# Shaping a nanobody against a peptidylprolyl isomerase

A tryptophan on a helix, amid other aromatic side chains, marked the binding site on the target, a eukaryotic peptidylprolyl isomerase. The binder was a 126-residue nanobody. All structures and outcomes here came from computer predictions, and none from an assay.

Target sequence: MAAKFTKTVLEAGSGPLPQAKQFVTVAADLYLAEGNVGIWSTHKPSGFLFPANKPNPFTYQAGVGSVVPGWEEGVASMQVGEKARLQIPWQYAYGASGNPGFKIPPKADLIFEITVLSVK

Starting nanobody: QVQLVESGGGLVQAGGSLRLSCAASGRTSSIAAMGWFRQAQGKEREFVATIASGSDDTYYTNSVKGRFTISRDDATNTVYLQMNSLKPEDTAIYYCAATTILSRGFGSNQKYYAYWGQGTQVTVSS

Predicted complex (target, then binder):
């Protein structure tokens, strides 16, 4: 069985690791691995369903199934302050169906560049 | 965090119409889909409709197709459910729900929806 993610550390962190049920806040960029196509960024004034006027970090609750499995496990390995690139195979991302609402095709491998900003 | 507030519920005669609204506030840029679920007394909560970020990416449960229309207004961060040709079977509490970009999917699976409103009652009299 392939690993759920491959991580390349870009900047070391020094803070704690996220724990289940904590709220994790990140800065992130999402790309399709094929073609390096940008899909989402917290660094730009953008939104999916609704437009946004300024960049904004993403916050989610860890360990409750609210995010794709490769992200969940990859970010669980990252200290607060750490920046890393996560390569996530499609099986641990959006799967065989993809996610058409996010312009993610079937069986899309993903690249995330993530900085863990805080946990609460 | 995202907050969802529903409005527009009420009592209506069979064959009538209502429009439900769900206003989103907070960190709404991470919302990738919003939708409606409903729960009739004594039944499990069921999917009604969802709208995703892509243009015309709307999905409906079969029993409401052709009668209900989900839409959005970007200026007010609001999603609407226009309910026409209402039937007594549509009587329920209607809940607004939202997914984030990182949800494994959207549509009928309630587990994909990270945020929920408090619900608004729709009652259709015969």
């Amino acid at each position: 069985m392939a690993a759920k993610f491959t991580k390349t550390v870009l900047e070391a962190g020094s803070g704690p690791l996220p724990q289940a049920k904590q709220f994790v806040t990140v800065a992130a960029d999402l790309y399709l691995a094929e073609g390096n196509v940008g899909i989402w960024s917290t660094h730009k004034p953008s939104g999916f369903l609704f437009p946004a006027n300024k960049p904004n970090p993403f916050t989610y609750q860890a360990g409750v199934g609210s995010v794709v499995p490769g992200w969940e496990e990859g970010v669980a390995s990252m200290q607060v302050g750490e920046k890393a690139r996560l390569q996530i195979p499609w099986q641990y991302a959006y799967g065989a169906s993809g996610n058409p609402g996010f312009k993610i095709p079937p069986k899309a491998d993903l690249i995330f560049e993530i900085t863990v900003l805080s946990v609460k | 965090q995202v907050q969802l507030v529903e409005s527009g519920g009420g009592l209506v005669q069979a064959g009538g119409s209502l429009r439900l609204s769900c206003a989103a506030s907070g960190r709404t840029s991470s919302i990738a889909a919003m939708g409606w679920f409903r729960q009739a007394q004594g039944k499990e909560r069921e999917f009604v409709a969802t709208i995703a970020s892509g243009s015309d990416d709307t999905y409906y449960t079969n029993s409401v197709k052709g009668r209900f229309t989900i839409s959005r207004d970007d200026a007010t961060n609001t999603v609407y459910l226009q309910m026409n040709s209402l039937k007594p079977e549509d009587t329920a509490i209607y809940y607004c729900a939202a997914t984030t970009i990182l949800s494994r999917g959207f549509g009928s699976n309630q587990k994909y929806y990270a945020y929920w409103g408090q619900g608004t009652q729709v009652t259709v009299s015969s």

Numbering runs sequentially along each chain rather than by an antibody scheme. Mutations always refer to the binder, and each design was built on and compared with the parent, the best design up to that point.

In the starting model, the binder's CDR3 loop set Leu102 against the target's Trp71, while CDR1 and CDR2 met nearby strands and loops.

## 1. Ala52Met, Ile101Leu and Tyr115Trp

Ile101 in CDR3 lay against target Trp40, Phe48 and Phe102, with a backbone hydrogen bond to Tyr94. Ala52 in CDR2 grazed target Leu49 and Gly101, and Tyr115 in CDR3 grazed target Thr59. Predicted affinity was lower. No reliable pose emerged, leaving added bulk and altered branching as untested explanations.

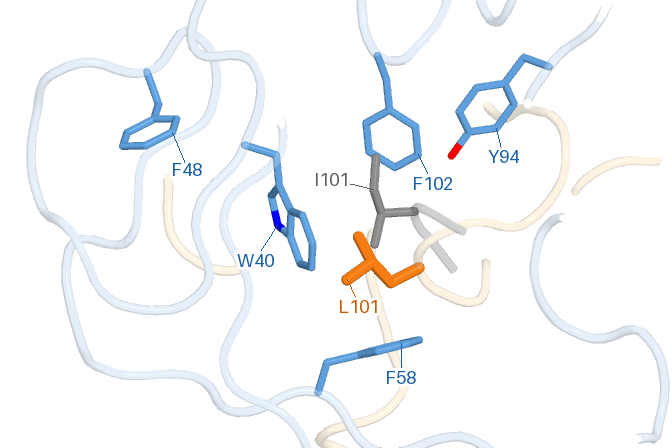
Ile101Leu near target Trp40, Phe48 and Phe102, with the old side chain gray, the new one orange and target residues blue. In every panel, a dashed line is a polar contact in that particular model; only those that persist from model to model count as bonds in the text.

## 2. Ser30Trp and Arg104Tyr

Ser30 in CDR1 touched target Phe58, and Arg104 in CDR3 rested on target Pro69. The calculation disfavored this pair of aromatic replacements. The pose was uncertain, though tryptophan may have crowded a space that had held serine.

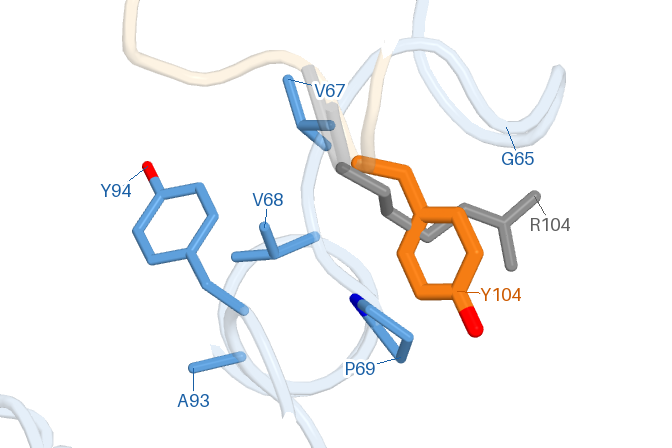
Arg104Tyr near target Val67, Val68 and Pro69.

## 3. Ala52Gly

This mutation removed the methyl group of Ala52, which brushed target Leu49 and Gly101. Predicted affinity hardly moved. Glycine still skimmed Leu49, and contacts elsewhere were both gained and lost, suggesting that the methyl contributed little. The parent was kept.

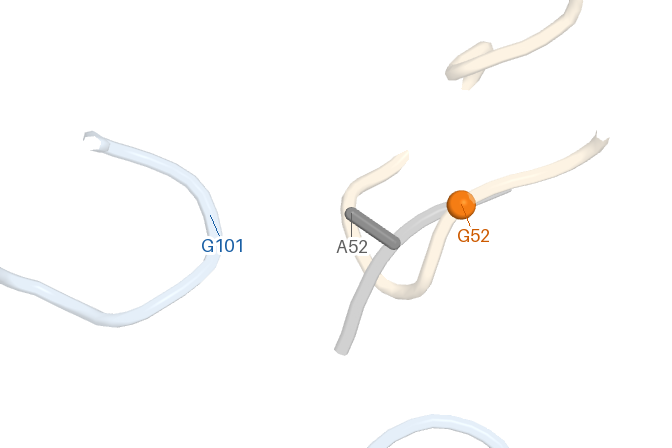
Ala52Gly beside target Gly101.

## 4. Ser53Thr and Phe106Tyr

Ser53 in CDR2 leaned on target Phe48, and Phe106 in CDR3 on target Asn99 and Gly101. The design performed much like its parent in silico and was not adopted. Both mutations were conservative, but no dependable pose showed how they were accommodated.

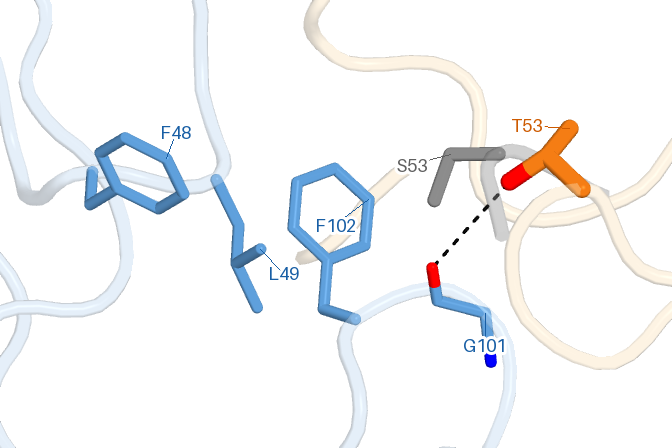
Ser53Thr near target Phe48, Leu49 and Phe102.

## 5. Leu102Glu and Ser103Leu

In CDR3, Leu102 nestled among target Phe58, Val67, Trp71 and Phe112 and formed a backbone hydrogen bond with Val68. Ser103 lightly touched target Ser66, Val68, Tyr94 and Phe102. The result was a predicted loss, without a trustworthy pose. Burying a carboxylate in a hydrophobic pocket was a plausible cost, although Ser103Leu may have contributed.

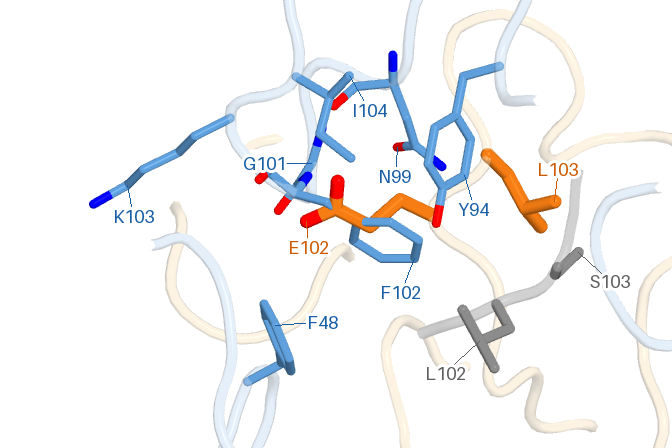
Leu102Glu and Ser103Leu laid onto the parent's pose, near target Phe48, Tyr94 and Phe102.

## 6. Gly54Pro and Ile101Phe

Gly54 in CDR2 only just reached target Gly101, while Ile101 sat against target Trp40, Phe48 and Phe102. The calculation showed no clear preference, so the parent stayed. With the pose unresolved, the mutations could have been harmless or mutually offsetting.

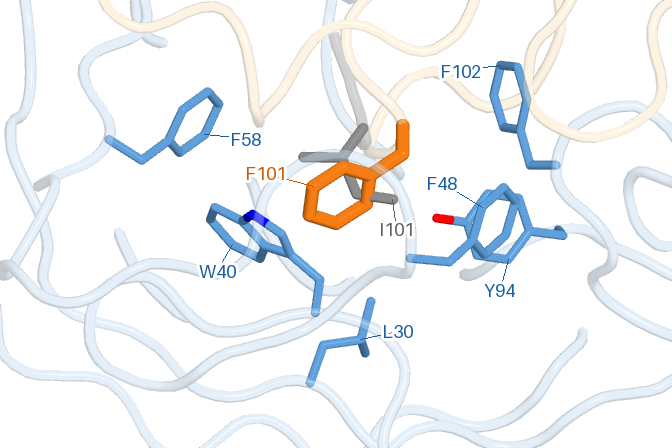
Ile101Phe among target Trp40, Phe48, Phe58 and Phe102.

## 7. Ile101Phe and Ser103Ala

The same replacement of Ile101 was now paired with removal of the hydroxyl from Ser103, near target Ser66 and Tyr94. This design underperformed in silico and could not be placed reliably. The contrast with design 6 hinted that Ser103 mattered, or that proline had compensated there.

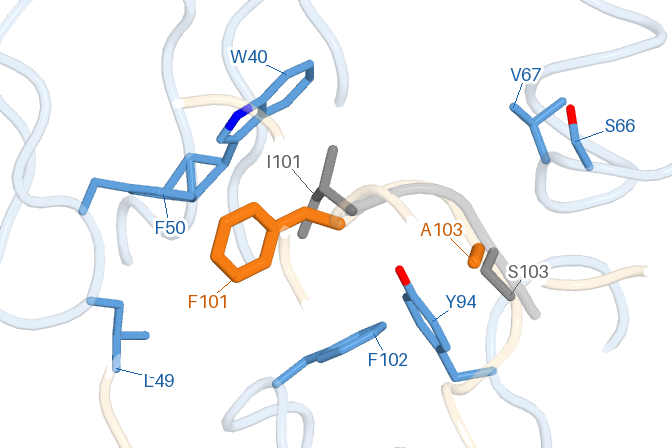
Ile101Phe and Ser103Ala near target Trp40, Ser66, Tyr94 and Phe102.

## 8. Ser29Val, Ser30Asn and Gly54Arg

In CDR1, Ser29 touched target Ala52 and hydrogen-bonded to target Asn56, while Ser30 met target Phe58. Gly54 had only its faint contact with target Gly101. A large predicted gain made this design the new parent.

Asn30 kept the Phe58 contact and added a hydrogen bond to target Trp40. Arg54 lay along target Phe102 and hydrogen-bonded to the backbone of Gly101, whereas Val29 made only slight contacts. The pose shifted: binder Ile101 gained contacts with target Leu30 and Asn99, and binder Met34 left target Leu49 and Phe50. The new hydrogen bonds probably helped, but no mutation could be credited alone.

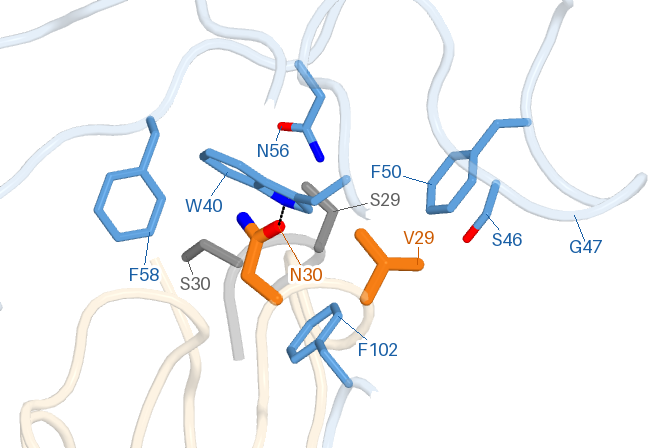
Ser29Val and Ser30Asn near target Trp40, Phe50, Asn56 and Phe58.

## 9. Asn30Tyr, Ser53Tyr and Ser103Asn

Asn30 was hydrogen-bonded to target Trp40. Ser53 now skimmed target Pro100 and Gly101, and Ser103 remained loosely against target Ser66 and its neighbors. Predicted affinity fell sharply, and the pose became uncertain. As in design 2, a large ring at binder position 30 may have fitted poorly, though all three side chains had grown.

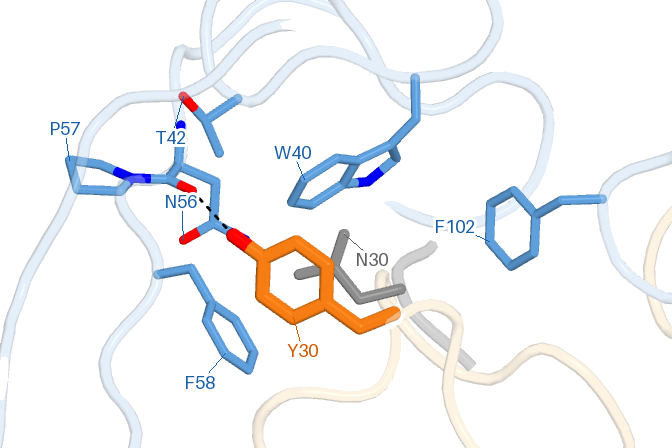
Asn30Tyr near target Trp40, Asn56 and Phe58.

## 10. Arg54Pro and Ser55Met

Arg54 engaged target Gly101 and Phe102, while its CDR2 neighbor Ser55 brushed target Pro100. The calculation strongly disfavored the design. Pro54 touched Gly101 without a hydrogen bond, and Met55 found no stable partner. The pose moved, breaking the bonds from binder Arg27 to target Asn56 and binder Asn30 to target Trp40. Proline had been tolerated in design 6, so losing arginine seemed the likelier cause.

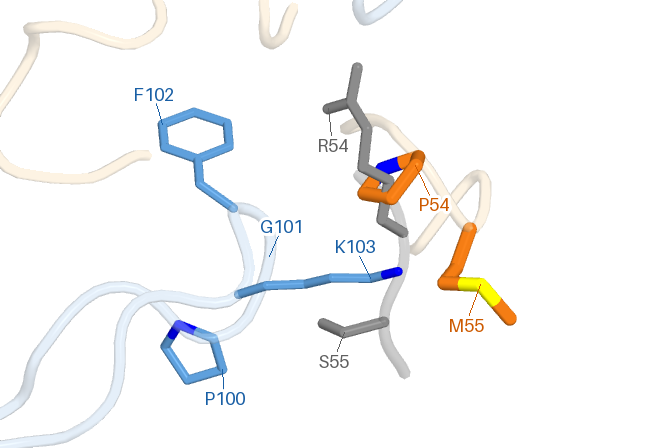
Arg54Pro and Ser55Met beside target Pro100, Gly101 and Phe102.

## 11. Arg54His and Ser55Ala

The same two residues, facing the target loop from Pro100 to Phe102, received different replacements. The design fell far short of its parent in silico. No firm pose was available, but histidine may have lacked the reach and steady positive charge of arginine.

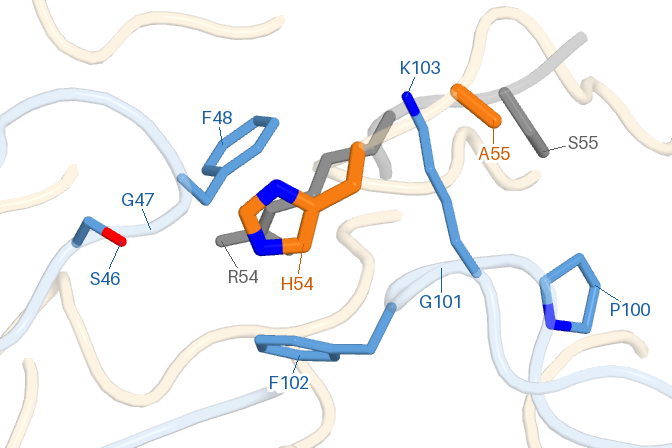
Arg54His and Ser55Ala near target Pro100, Gly101 and Phe102.

## 12. Ile31Val, Ser55Gly and Ile101Leu

Ile31 in CDR1 grazed target Phe102, and Ser55 grazed target Pro100. Ile101 lay against target Leu30, Trp40 and Phe102, its backbone bonded to Tyr94 and Asn99. A large predicted loss followed, with no reliable pose. Ile101Leu had also featured in design 1, suggesting that isoleucine's branching fitted better, although the mutation was never isolated.

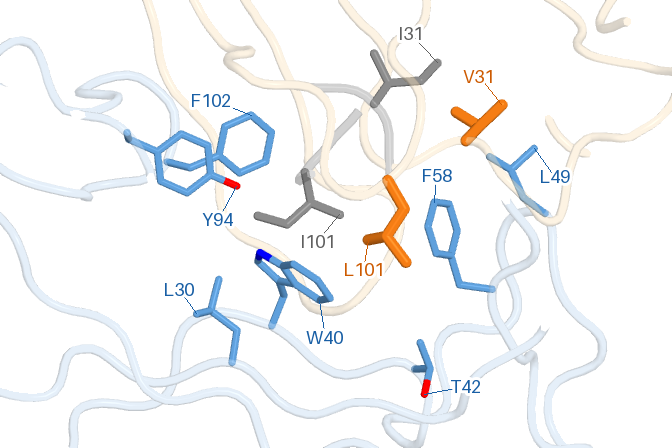
Ile101Leu and Ile31Val near target Leu30, Trp40 and Phe102.

## 13. Arg27Thr and Ser103Leu

Arg27 in CDR1 hydrogen-bonded to target Asn56 and the backbone of Pro57, while Ser103 made light contacts around target Ser66. Predicted affinity was much lower. The pose was unresolved, but threonine was probably too short to keep those bonds, and leucine may have crowded the pocket's edge.

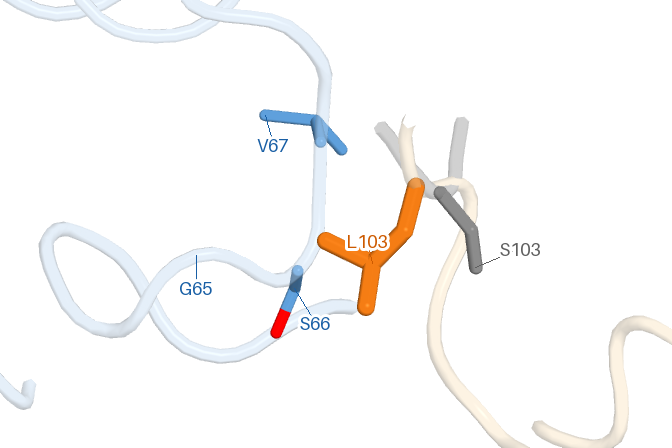
Ser103Leu beside target Gly65, Ser66 and Val67.

## 14. Ser53Gln

Ser53, in slight contact with target Pro100 and Gly101, gave way to a longer polar residue. The calculation favored this design, which became the parent. Gln53 made the same faint contacts, so these did not explain the gain.

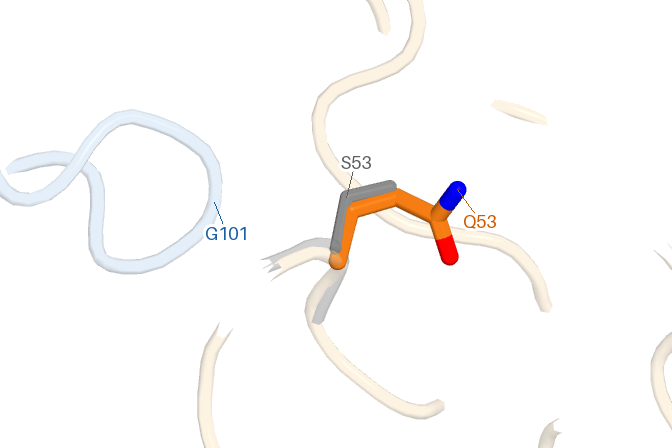
Ser53Gln beside target Gly101.

## 15. Gln53Ser and Arg54Lys

Gln53 skimmed target Pro100 and Gly101. In this parent, Arg54 lay against target Phe50, Gly101 and Phe102 and bonded to the Gly101 backbone. The pair brought a large predicted loss.

Ser53 touched target Phe48. Lys54 contacted target Phe102 and Lys103, with a backbone hydrogen bond to the latter, but lost Phe50 and Gly101. Reverting to serine undid the previous gain, and the size of the drop suggested that positive charge alone could not replace arginine's flat, hydrogen-bonding guanidinium group.

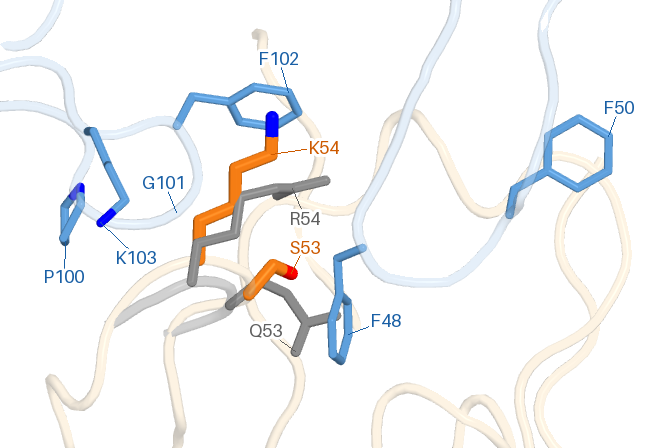
Arg54Lys and Gln53Ser near target Phe48, Phe50, Gly101 and Phe102.

## 16. Val29Phe and Ala33Ser

In CDR1, Val29 brushed target Phe50 and Phe102, and Ala33 had no lasting target contact. This design outperformed its parent in silico and replaced it. Phe29 settled against target Trp40 and Phe50, while Ser33 still had no steady partner. Aromatic packing was the likelier reason, though an indirect effect of Ser33 remained possible.

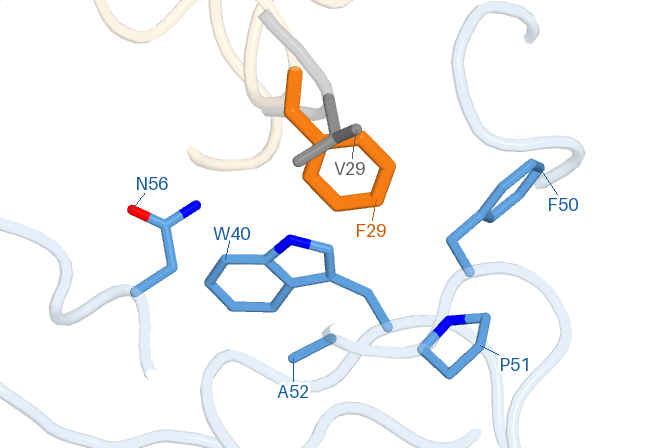
Val29Phe near target Trp40, Phe50 and Pro51.

## What the predictions favored for this target

Design 16 was the best overall, with a confidently modelled interface and predicted affinity far above the start. It carried Ser29Phe, Ser30Asn, Ala33Ser, Ser53Gln and Gly54Arg.

Final nanobody: QVQLVESGGGLVQAGGSLRLSCAASGRTFNIASMGWFRQAQGKEREFVATIAQRSDDTYYTNSVKGRFTISRDDATNTVYLQMNSLKPEDTAIYYCAATTILSRGFGSNQKYYAYWGQGTQVTVSS

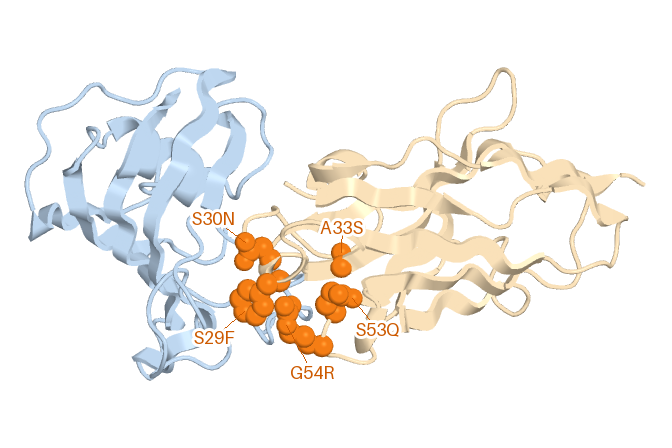
The final complex, with the target pale blue, the binder pale orange and side chains that differ from the start as orange spheres.

The predictions favored a hydrophobic CDR3 core, with Leu102 in the target's Trp71 pocket and Ile101 against target Leu30, Trp40 and Phe102, both secured by backbone hydrogen bonds. In CDR1, they favored a long Arg27 reaching target Asn56 and Pro57, an aromatic Phe29 against target Trp40 and Phe50, and a compact, polar Asn30 bonded to Trp40. In CDR2, they favored Gln53 and an Arg54 lying along target Gly101 and Phe102.

Disfavored designs carried a charge at binder position 102, large rings at 30, leucine at 101 or threonine at 27, or replaced Arg54, Ser55 or Ser103. All of these mutations came in combinations, so their individual costs remained inferences.